The target was a VOC family protein from Cytophagales, possibly represented here by a single domain. Its binding site combined a largely nonpolar helix-and-loop segment, several strand residues and a loop bearing an aspartate.

Target sequence: MVRIISYLTFSGNCKEAMTFYQKCLGGELQIQLVGESPGASALPHSIHRYVLQAELRNGSVEMMATDLVGDDGLKPGNTVSMMIFCKTKKEFNTYFKKLSTGGTIIQPAKKNFWGVWFGTLQDRYGNYWLLQFS

Starting nanobody sequence: EVQLVESGGGLVQPGGSLTLSCAASGFTISTNIMAWYRQAPGKKRELVAGILNKRIIFYADSVKGRFTISRDNAKNSVYLQMNSLRAEDTAVYYCAAFIVNPIRGTLRLDYWGQGTLVTVSS

The two are predicted to dock like this:
Amino acid sequence: MVRIISYLTFSGNCKEAMTFYQKCLGGELQIQLVGESPGASALPHSIHRYVLQAELRNGSVEMMATDLVGDDGLKPGNTVSMMIFCKTKKEFNTYFKKLSTGGTIIQPAKKNFWGVWFGTLQDRYGNYWLLQFS
Amino acid sequence: EVQLVESGGGLVQPGGSLTLSCAASGFTISTNIMAWYRQAPGKKRELVAGILNKRIIFYADSVKGRFTISRDNAKNSVYLQMNSLRAEDTAVYYCAAFIVNPIRGTLRLDYWGQGTLVTVSS
């Protein structure tokens, strides 16, 4: 089956950010550093700490990330959000609280007229999240 | 086919300047680490400068403040501006590419140019 996943870009704090997401969402985090690659010995030690690729997996949750940002740097925008369809109200409340820590709540976590719990936030790294439970 | 082609080498007096160019084909430089190395006669090949992006640039201590690496992604080219040249900068200069695979999380030093000679003498 074809899948679409998120692939996030950071500018040096990828390990910190993906560790934060692991604490929020749970799962297994795998990180590949510049310093762990076959080519690393030809590069100065000062850049060995940058993340080539990180992957967080928890069941159907899959997120990848890197520190390898292009020359224009990060240009954060508002056109893409990560959406979580929560299985339980407890999961919704827990993820929303944890992801919003250090960030900004855009729409408070509330039950709407149609009986659907919904909330939106920008996390401490500037990434946008939509959470839903029904 | 991947190719790295250096140009701009030559004879220059001490204190002079040169610009080296490295034109890449067969891959996109903007998503990889590009570097300049040099090898003087009887010496080991050594790192001169490298660029991951505009915020992550590194230099050998011996060239800091005198050399500047840059890249032009539209021309798929890397440059080394060499100022205040000294006799000890005499070497063959090589462009190198570290190919990044962001899916597998790997980095390999896969490609070298043929080199361009820089001679600094009075």
């Amino acid at each position: 089956m074809v899948r679409i996943i998120s692939y996030l870009t950071f500018s040096g704090n990828c390990k910190e950010a993906m560790t934060f997401y692991q604490k929020c969402l749970g799962g297994e985090l795998q990180i590949q550093l510049v310093g762990e690659s076959p080519g690393a010995s030809a590069l100065p030690h000062s850049i060995h700490r940058y993340v080539l690729q990180a992957e967080l997996r928890n069941g159907s949750v899959e997120m990848m990330a890197t520190d390898l940002v292009g020359d224009d740097g990060l240009k954060p925008g508002n056109t893409v959000s990560m959406m979580i369809f929560c299985k339980t109200k407890k999961e919704f409340n827990t993820y929303f609280k944890k992801l919003s820590t250090g960030g900004t709540i855009i729409q408070p976590a509330k039950k709407n007229f149609w009986g659907v719990w919904f909330g939106t936030l920008q996390d401490r790294y500037g990434n946008y999240w939509l959470l839903q439970f029904s | 086919e991947v190719q790295l082609v250096e140009s701009g080498g030559g004879l220059v007096q001490p204190g002079g300047s040169l610009t080296l160019s490295c034109a890449a084909s067969g891959f996109t430089i903007s998503t990889n680490i590009m570097a300049w190395y040099r090898q003087a006669p009887g010496k080991k090949r050594e790192l001169v400068a490298g660029i991951l992006n505009k915020r992550i640039i590194f230099y050998a201590d011996s060239v800091k403040g005198r050399f500047t690496i840059s890249r032009d992604n539209a021309k798929n080219s890397v440059y080394l501006q060499m100022n205040s040249l000294r006799a000890e900068d005499t070497a063959v200069y090589y462009c190198a590419a570290f190919i990044v695979n962001p899916i597998r999380g790997t980095l390999r030093l896969d490609y070298w140019g043929q080199g361009t000679l820089v001679t600094v003498s009075s």

Residues were numbered sequentially along each chain, without an antibody scheme. All structures and effects on binding were computed, and none was measured.

Initially, the binder's framework, CDR1, CDR2 and CDR3 converged on target Ala42, Leu43 and Pro44. CDR2 also met the target loop from Leu68 to Asp71, while CDR3 reached target Tyr7, Ser37 and Gln53.

The first step changed phenylalanine 98 to isoleucine in CDR3, where the ring had rested against target Ala42 and Leu43. The variant underperformed in silico and was set aside. Isoleucine kept only the Leu43 contact, suggesting that it covered too little of this surface, despite new hydrogen bonds elsewhere.

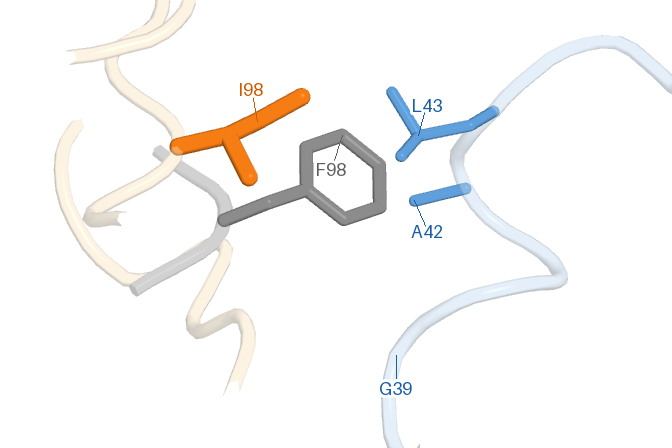
Phenylalanine 98 to isoleucine, with the old side chain gray, the new one orange, and target Gly39, Ala42 and Leu43 blue. Only one of the repeated predictions is pictured each time, with dashes for its possible hydrogen bonds; the text counts only contacts that most of the models share.

Changing phenylalanine 98 to tryptophan replaced the same ring beside target Ala42 and Leu43. This was predicted to boost binding, and the variant became the best design so far. Tryptophan retained both contacts and added target Gly39, probably because its broad indole could lie across a residue with no side chain. Binder Leu107 lost its backbone hydrogen bond to that glycine but gained contact with target Val34.

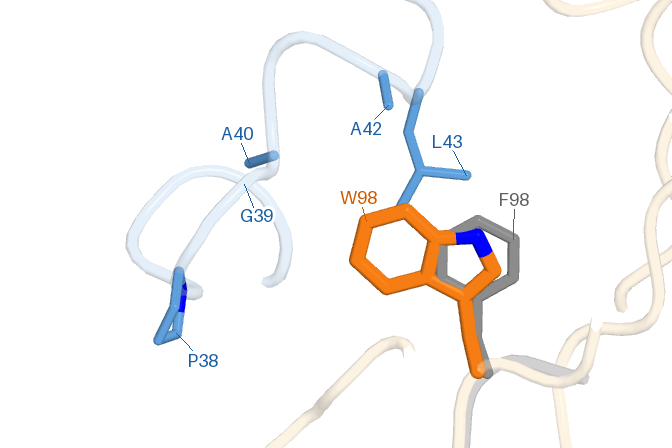
Phenylalanine 98 to tryptophan, with target Gly39, Ala42 and Leu43.

On that background, leucine 52 to glycine removed a CDR2 side chain that only grazed target Leu68 and Asp71. A large predicted loss followed, so leucine stayed. Glycine made no lasting contact, and binder Asn53 switched its hydrogen bond from target Val69 to Asp67. Leucine may therefore have mattered for holding CDR2 in position.

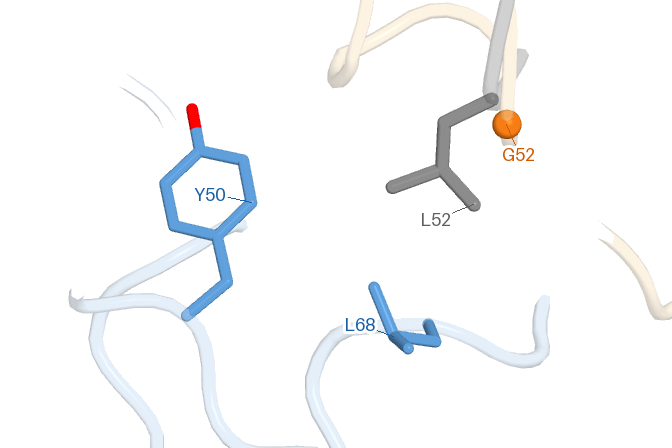
Leucine 52 to glycine, with target Tyr50 and Leu68.

Arginine 55 to histidine altered a CDR2 residue with no stable partner on the target. The substitution was predicted to be neutral and was not kept. Histidine merely brushed target Asp71 and Gly73, consistent with a peripheral position.

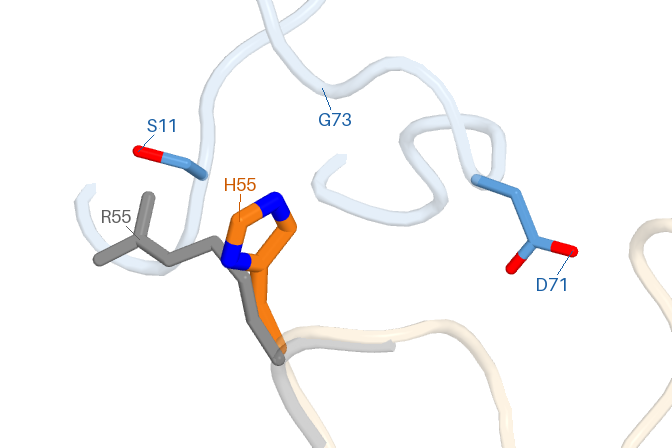
Arginine 55 to histidine, near target Ser11, Asp71 and Gly73.

In CDR3, leucine 107 to glycine removed the side chain lodged against target Val34, Ser37 and Leu52. This was expected to reduce affinity sharply and was discarded. Glycine held none of those contacts, and hydrogen bonds from binder Tyr37 to target Ala42 and binder Pro102 to target Tyr7 disappeared. The leucine seemed to act as a hydrophobic anchor for the wider interface.

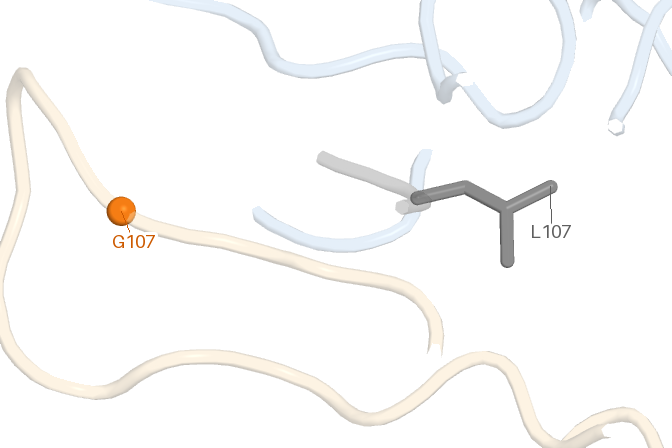
Leucine 107 to glycine, with the old binder overlaid on the new pose.

The next step changed asparagine 53 to histidine, replacing the CDR2 amide that hydrogen-bonded to the backbone of target Val69. It was predicted to diminish binding, and asparagine was retained. Histidine leaned against target Val69 and Gly70 without that bond, apparently an insufficient exchange.

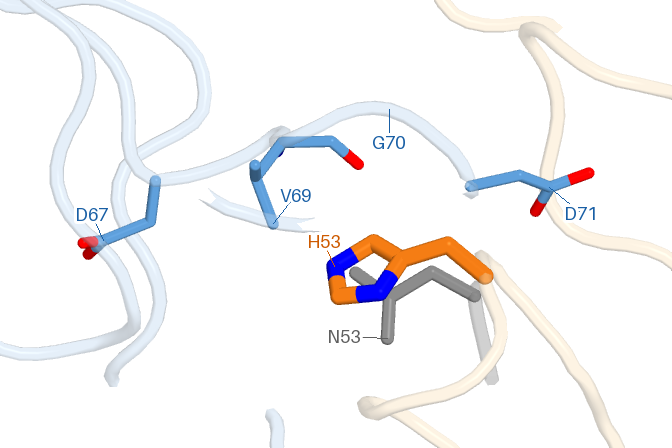
Asparagine 53 to histidine, beside target Val69 and Gly70.

Glycine 105 to serine added a side chain where CDR3 lightly contacted target Gln32, Leu52 and Gln53. The variant underperformed severely in silico and was dropped. Serine formed a hydrogen bond to Gln53, but binder Pro102 lost its backbone bond to target Tyr7. The loop may have needed the small size or unusual backbone angles of glycine.

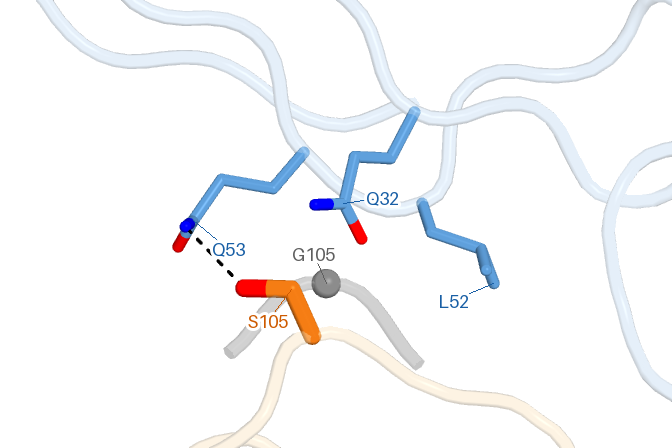
Glycine 105 to serine, with target Gln32, Leu52 and Gln53.

Leucine 107 to glutamine introduced an amide where leucine had met target Val34, Ser37 and Leu52. The result was a predicted loss, so leucine remained. Glutamine only skimmed target Gln32, and the binder shifted, separating its Trp98 from target Gly39. As with glycine, the likely cause was the missing hydrophobic anchor.

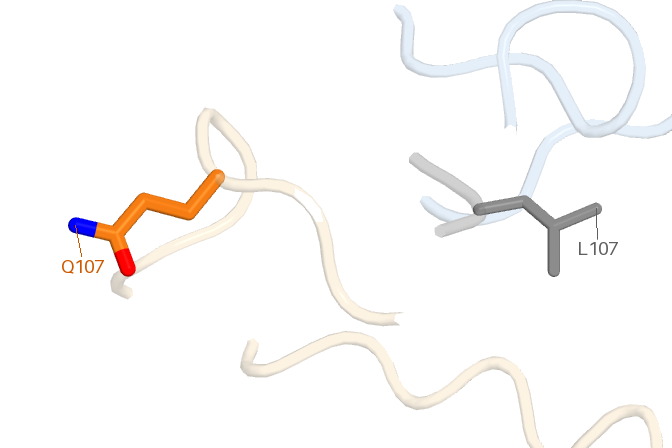
Leucine 107 to glutamine, with the old binder overlaid on the new pose.

Asparagine 53 to valine replaced the hydrogen-bond partner of target Val69 with a branched, nonpolar residue. It was predicted to be deleterious and was not adopted. Valine still touched Val69, but its side chain could not bond to the backbone, which probably explained the loss.

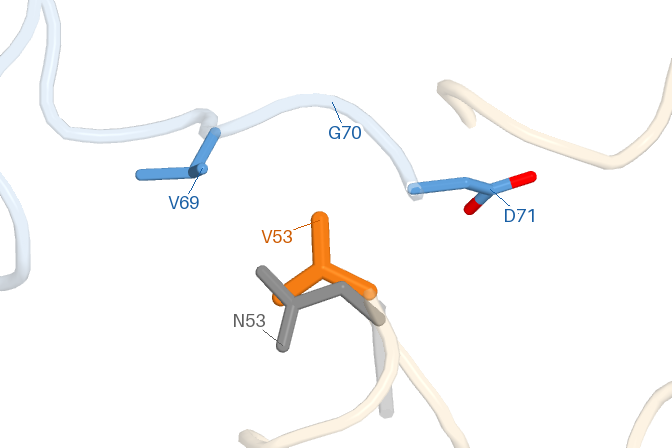
Asparagine 53 to valine, beside target Val69, Gly70 and Asp71.

Arginine 55 to threonine shortened a side chain that had no persistent target contact. Predicted binding was essentially unchanged, and arginine stayed. Threonine likewise found no partner, suggesting that neither length nor charge mattered much here.

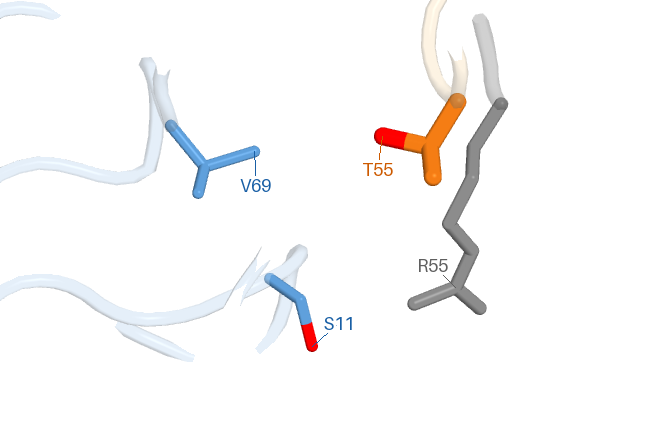
Arginine 55 to threonine, near target Ser11 and Val69.

Isoleucine 103 to proline altered a CDR3 residue whose backbone hydrogen-bonded to target Gln53. The variant underperformed the best design so far in silico and was set aside. Proline made no stable contact, and the bond from binder Pro102 to target Tyr7 also vanished. Proline restricts the backbone and lacks an amide hydrogen, either of which could have disturbed the loop.

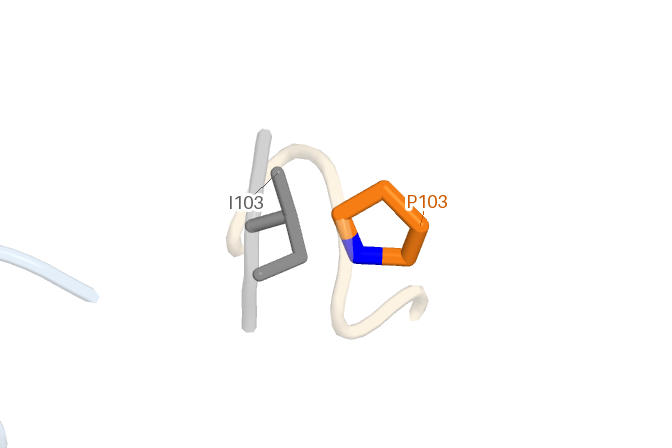
Isoleucine 103 to proline in the binder.

Isoleucine 103 to glutamine placed a flexible, polar side chain on the same backbone beside target Gln53. This was expected to reduce affinity, so isoleucine was kept. Glutamine did not engage the target, and the backbone of binder Pro102 bonded to target Gln53 instead of Tyr7. Together with the proline result, this suggested that isoleucine helped to set the loop's shape.

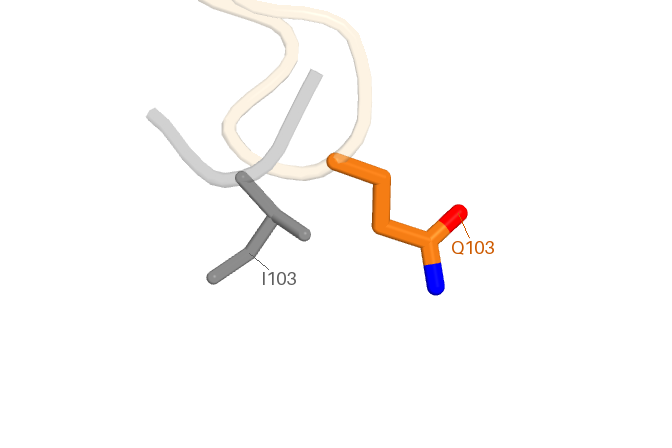
Isoleucine 103 to glutamine in the binder.

Tryptophan 98 to threonine exchanged the ring covering target Gly39, Ala42 and Leu43 for a small polar group. The predicted loss was large, and tryptophan remained. No reliable binding arrangement emerged, so new contacts could not be assigned, although the series at this position pointed to a need for a broad aromatic surface.

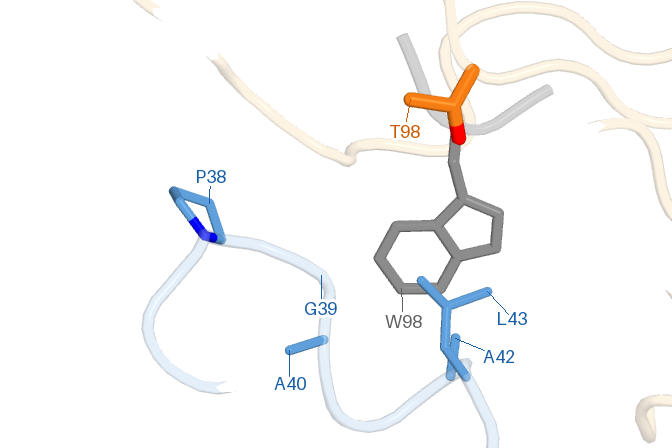
Tryptophan 98 to threonine, with target Gly39, Ala42 and Leu43.

Asparagine 53 to aspartate preserved the shape of the residue bonded to target Val69 while adding a negative charge. It was predicted to diminish binding and was discarded. Aspartate lay against target Val69 and Gly70 without the hydrogen bond, plausibly because a carboxylate cannot donate one to a backbone carbonyl. Histidine and valine had forfeited the same bond.

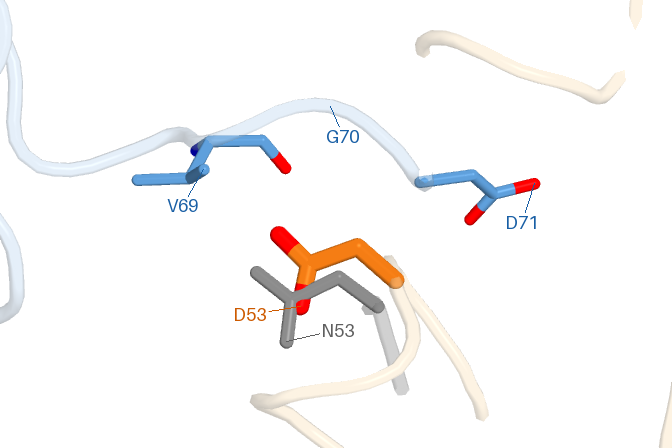
Asparagine 53 to aspartate, beside target Val69, Gly70 and Asp71.

Valine 100 to isoleucine enlarged a CDR3 side chain resting on target Leu68. The two designs performed alike in silico, and valine was retained. Isoleucine touched the same leucine, so its extra carbon apparently added little.

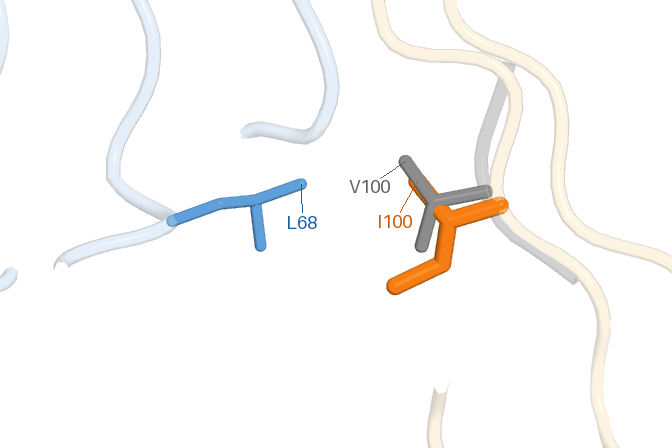
Valine 100 to isoleucine, against target Leu68.

Proline 102 to threonine altered the CDR3 residue whose backbone hydrogen-bonded to target Tyr7. The substitution was expected to enhance affinity and joined Trp98 in the best design so far. Threonine kept the backbone bond, added a side-chain hydrogen bond to Tyr7, and settled against target Thr66 and Leu68. Binder Ile103 now also contacted that tyrosine. Having both a hydroxyl and a methyl group probably suited threonine to this partly polar, partly hydrophobic patch.

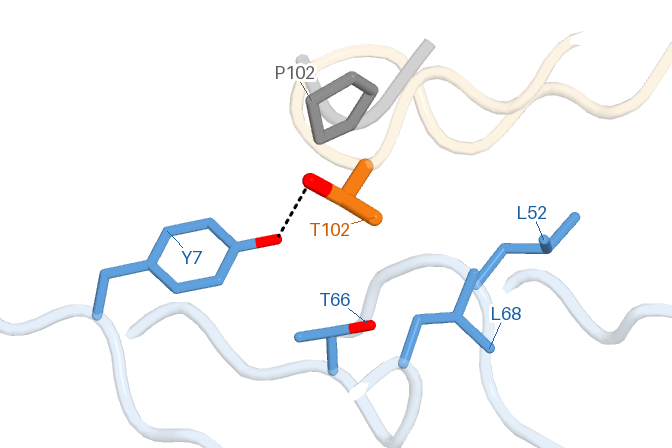
Proline 102 to threonine, with target Tyr7, Thr66 and Leu68.

In that design, isoleucine 103 to phenylalanine replaced a residue that touched target Tyr7 and bonded through its backbone to target Gln53. The change was predicted to be deleterious and was not kept. Phenylalanine preserved the backbone bond but lost the tyrosine contact, perhaps because its rigid ring fitted less well than a compact, branched chain.

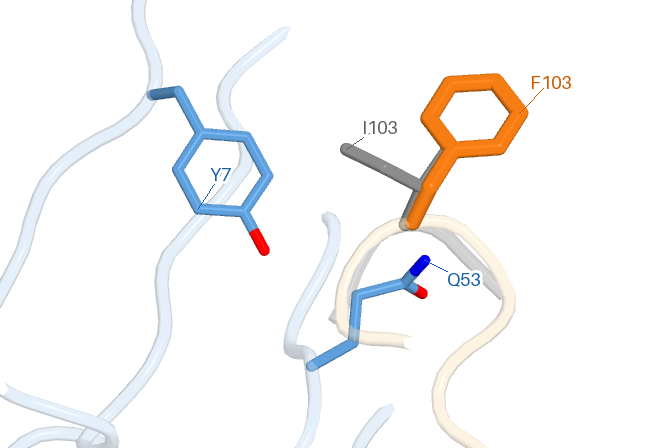
Isoleucine 103 to phenylalanine, with target Tyr7 and Gln53.

Leucine 52 to threonine put a shorter, polar residue where CDR2 now rested against target Leu68. The variant underperformed greatly in silico and was dropped. It could not be placed reliably on the target, leaving no contacts to explain the result. Like the glycine variant, it suggested a need for nonpolar bulk here.

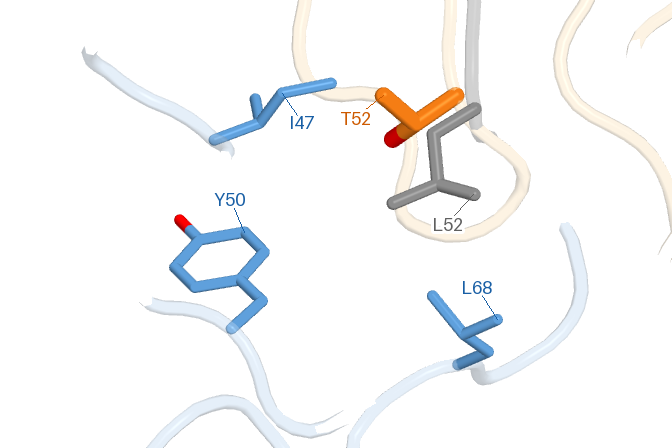
Leucine 52 to threonine, near target Ile47, Tyr50 and Leu68.

The best design overall carried two substitutions, phenylalanine 98 to tryptophan and proline 102 to threonine. It far outperformed the starting nanobody in silico, although confidence in its modelled interface was only moderate.

Final sequence: EVQLVESGGGLVQPGGSLTLSCAASGFTISTNIMAWYRQAPGKKRELVAGILNKRIIFYADSVKGRFTISRDNAKNSVYLQMNSLRAEDTAVYYCAAWIVNTIRGTLRLDYWGQGTLVTVSS

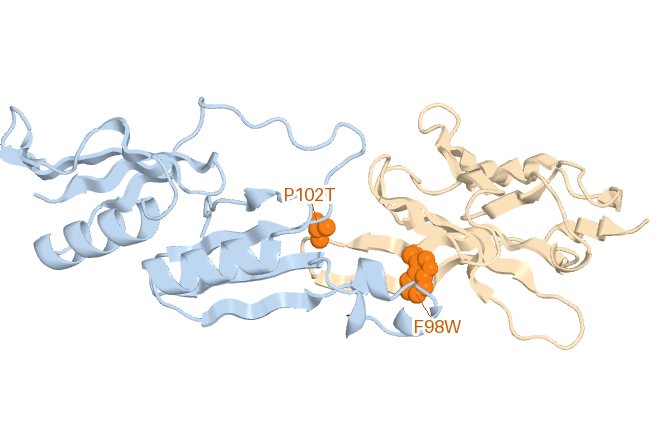
The final complex, with the target pale blue, the binder pale orange, and the substituted Trp98 and Thr102 side chains as orange spheres.

For this target, the predictions favored a large aromatic at binder position 98, spanning target Gly39, Ala42 and Leu43, and threonine at 102, bonding to target Tyr7. They also favored leucine at binder position 107 against target Val34, Ser37 and Leu52, and leucine at binder position 52 beside target Leu68. Among the residues tried, they preferred asparagine at 53 for its bond to the target backbone, isoleucine at 103 and glycine at 105. Binder Tyr37, Leu47 and Phe58 around target Ala42 to Ile47, and binder Lys54, Arg71 and Asn73 around target Asp71, also formed part of the interface but were never varied.

Position 55 tolerated both replacements and position 100 a conservative one, without predicted gain. The predictions argued against shrinking the hydrophobic anchors or making them polar, trading the hydrogen bond at 53 for simple packing, and altering CDR3 in ways that drew it away from target Tyr7.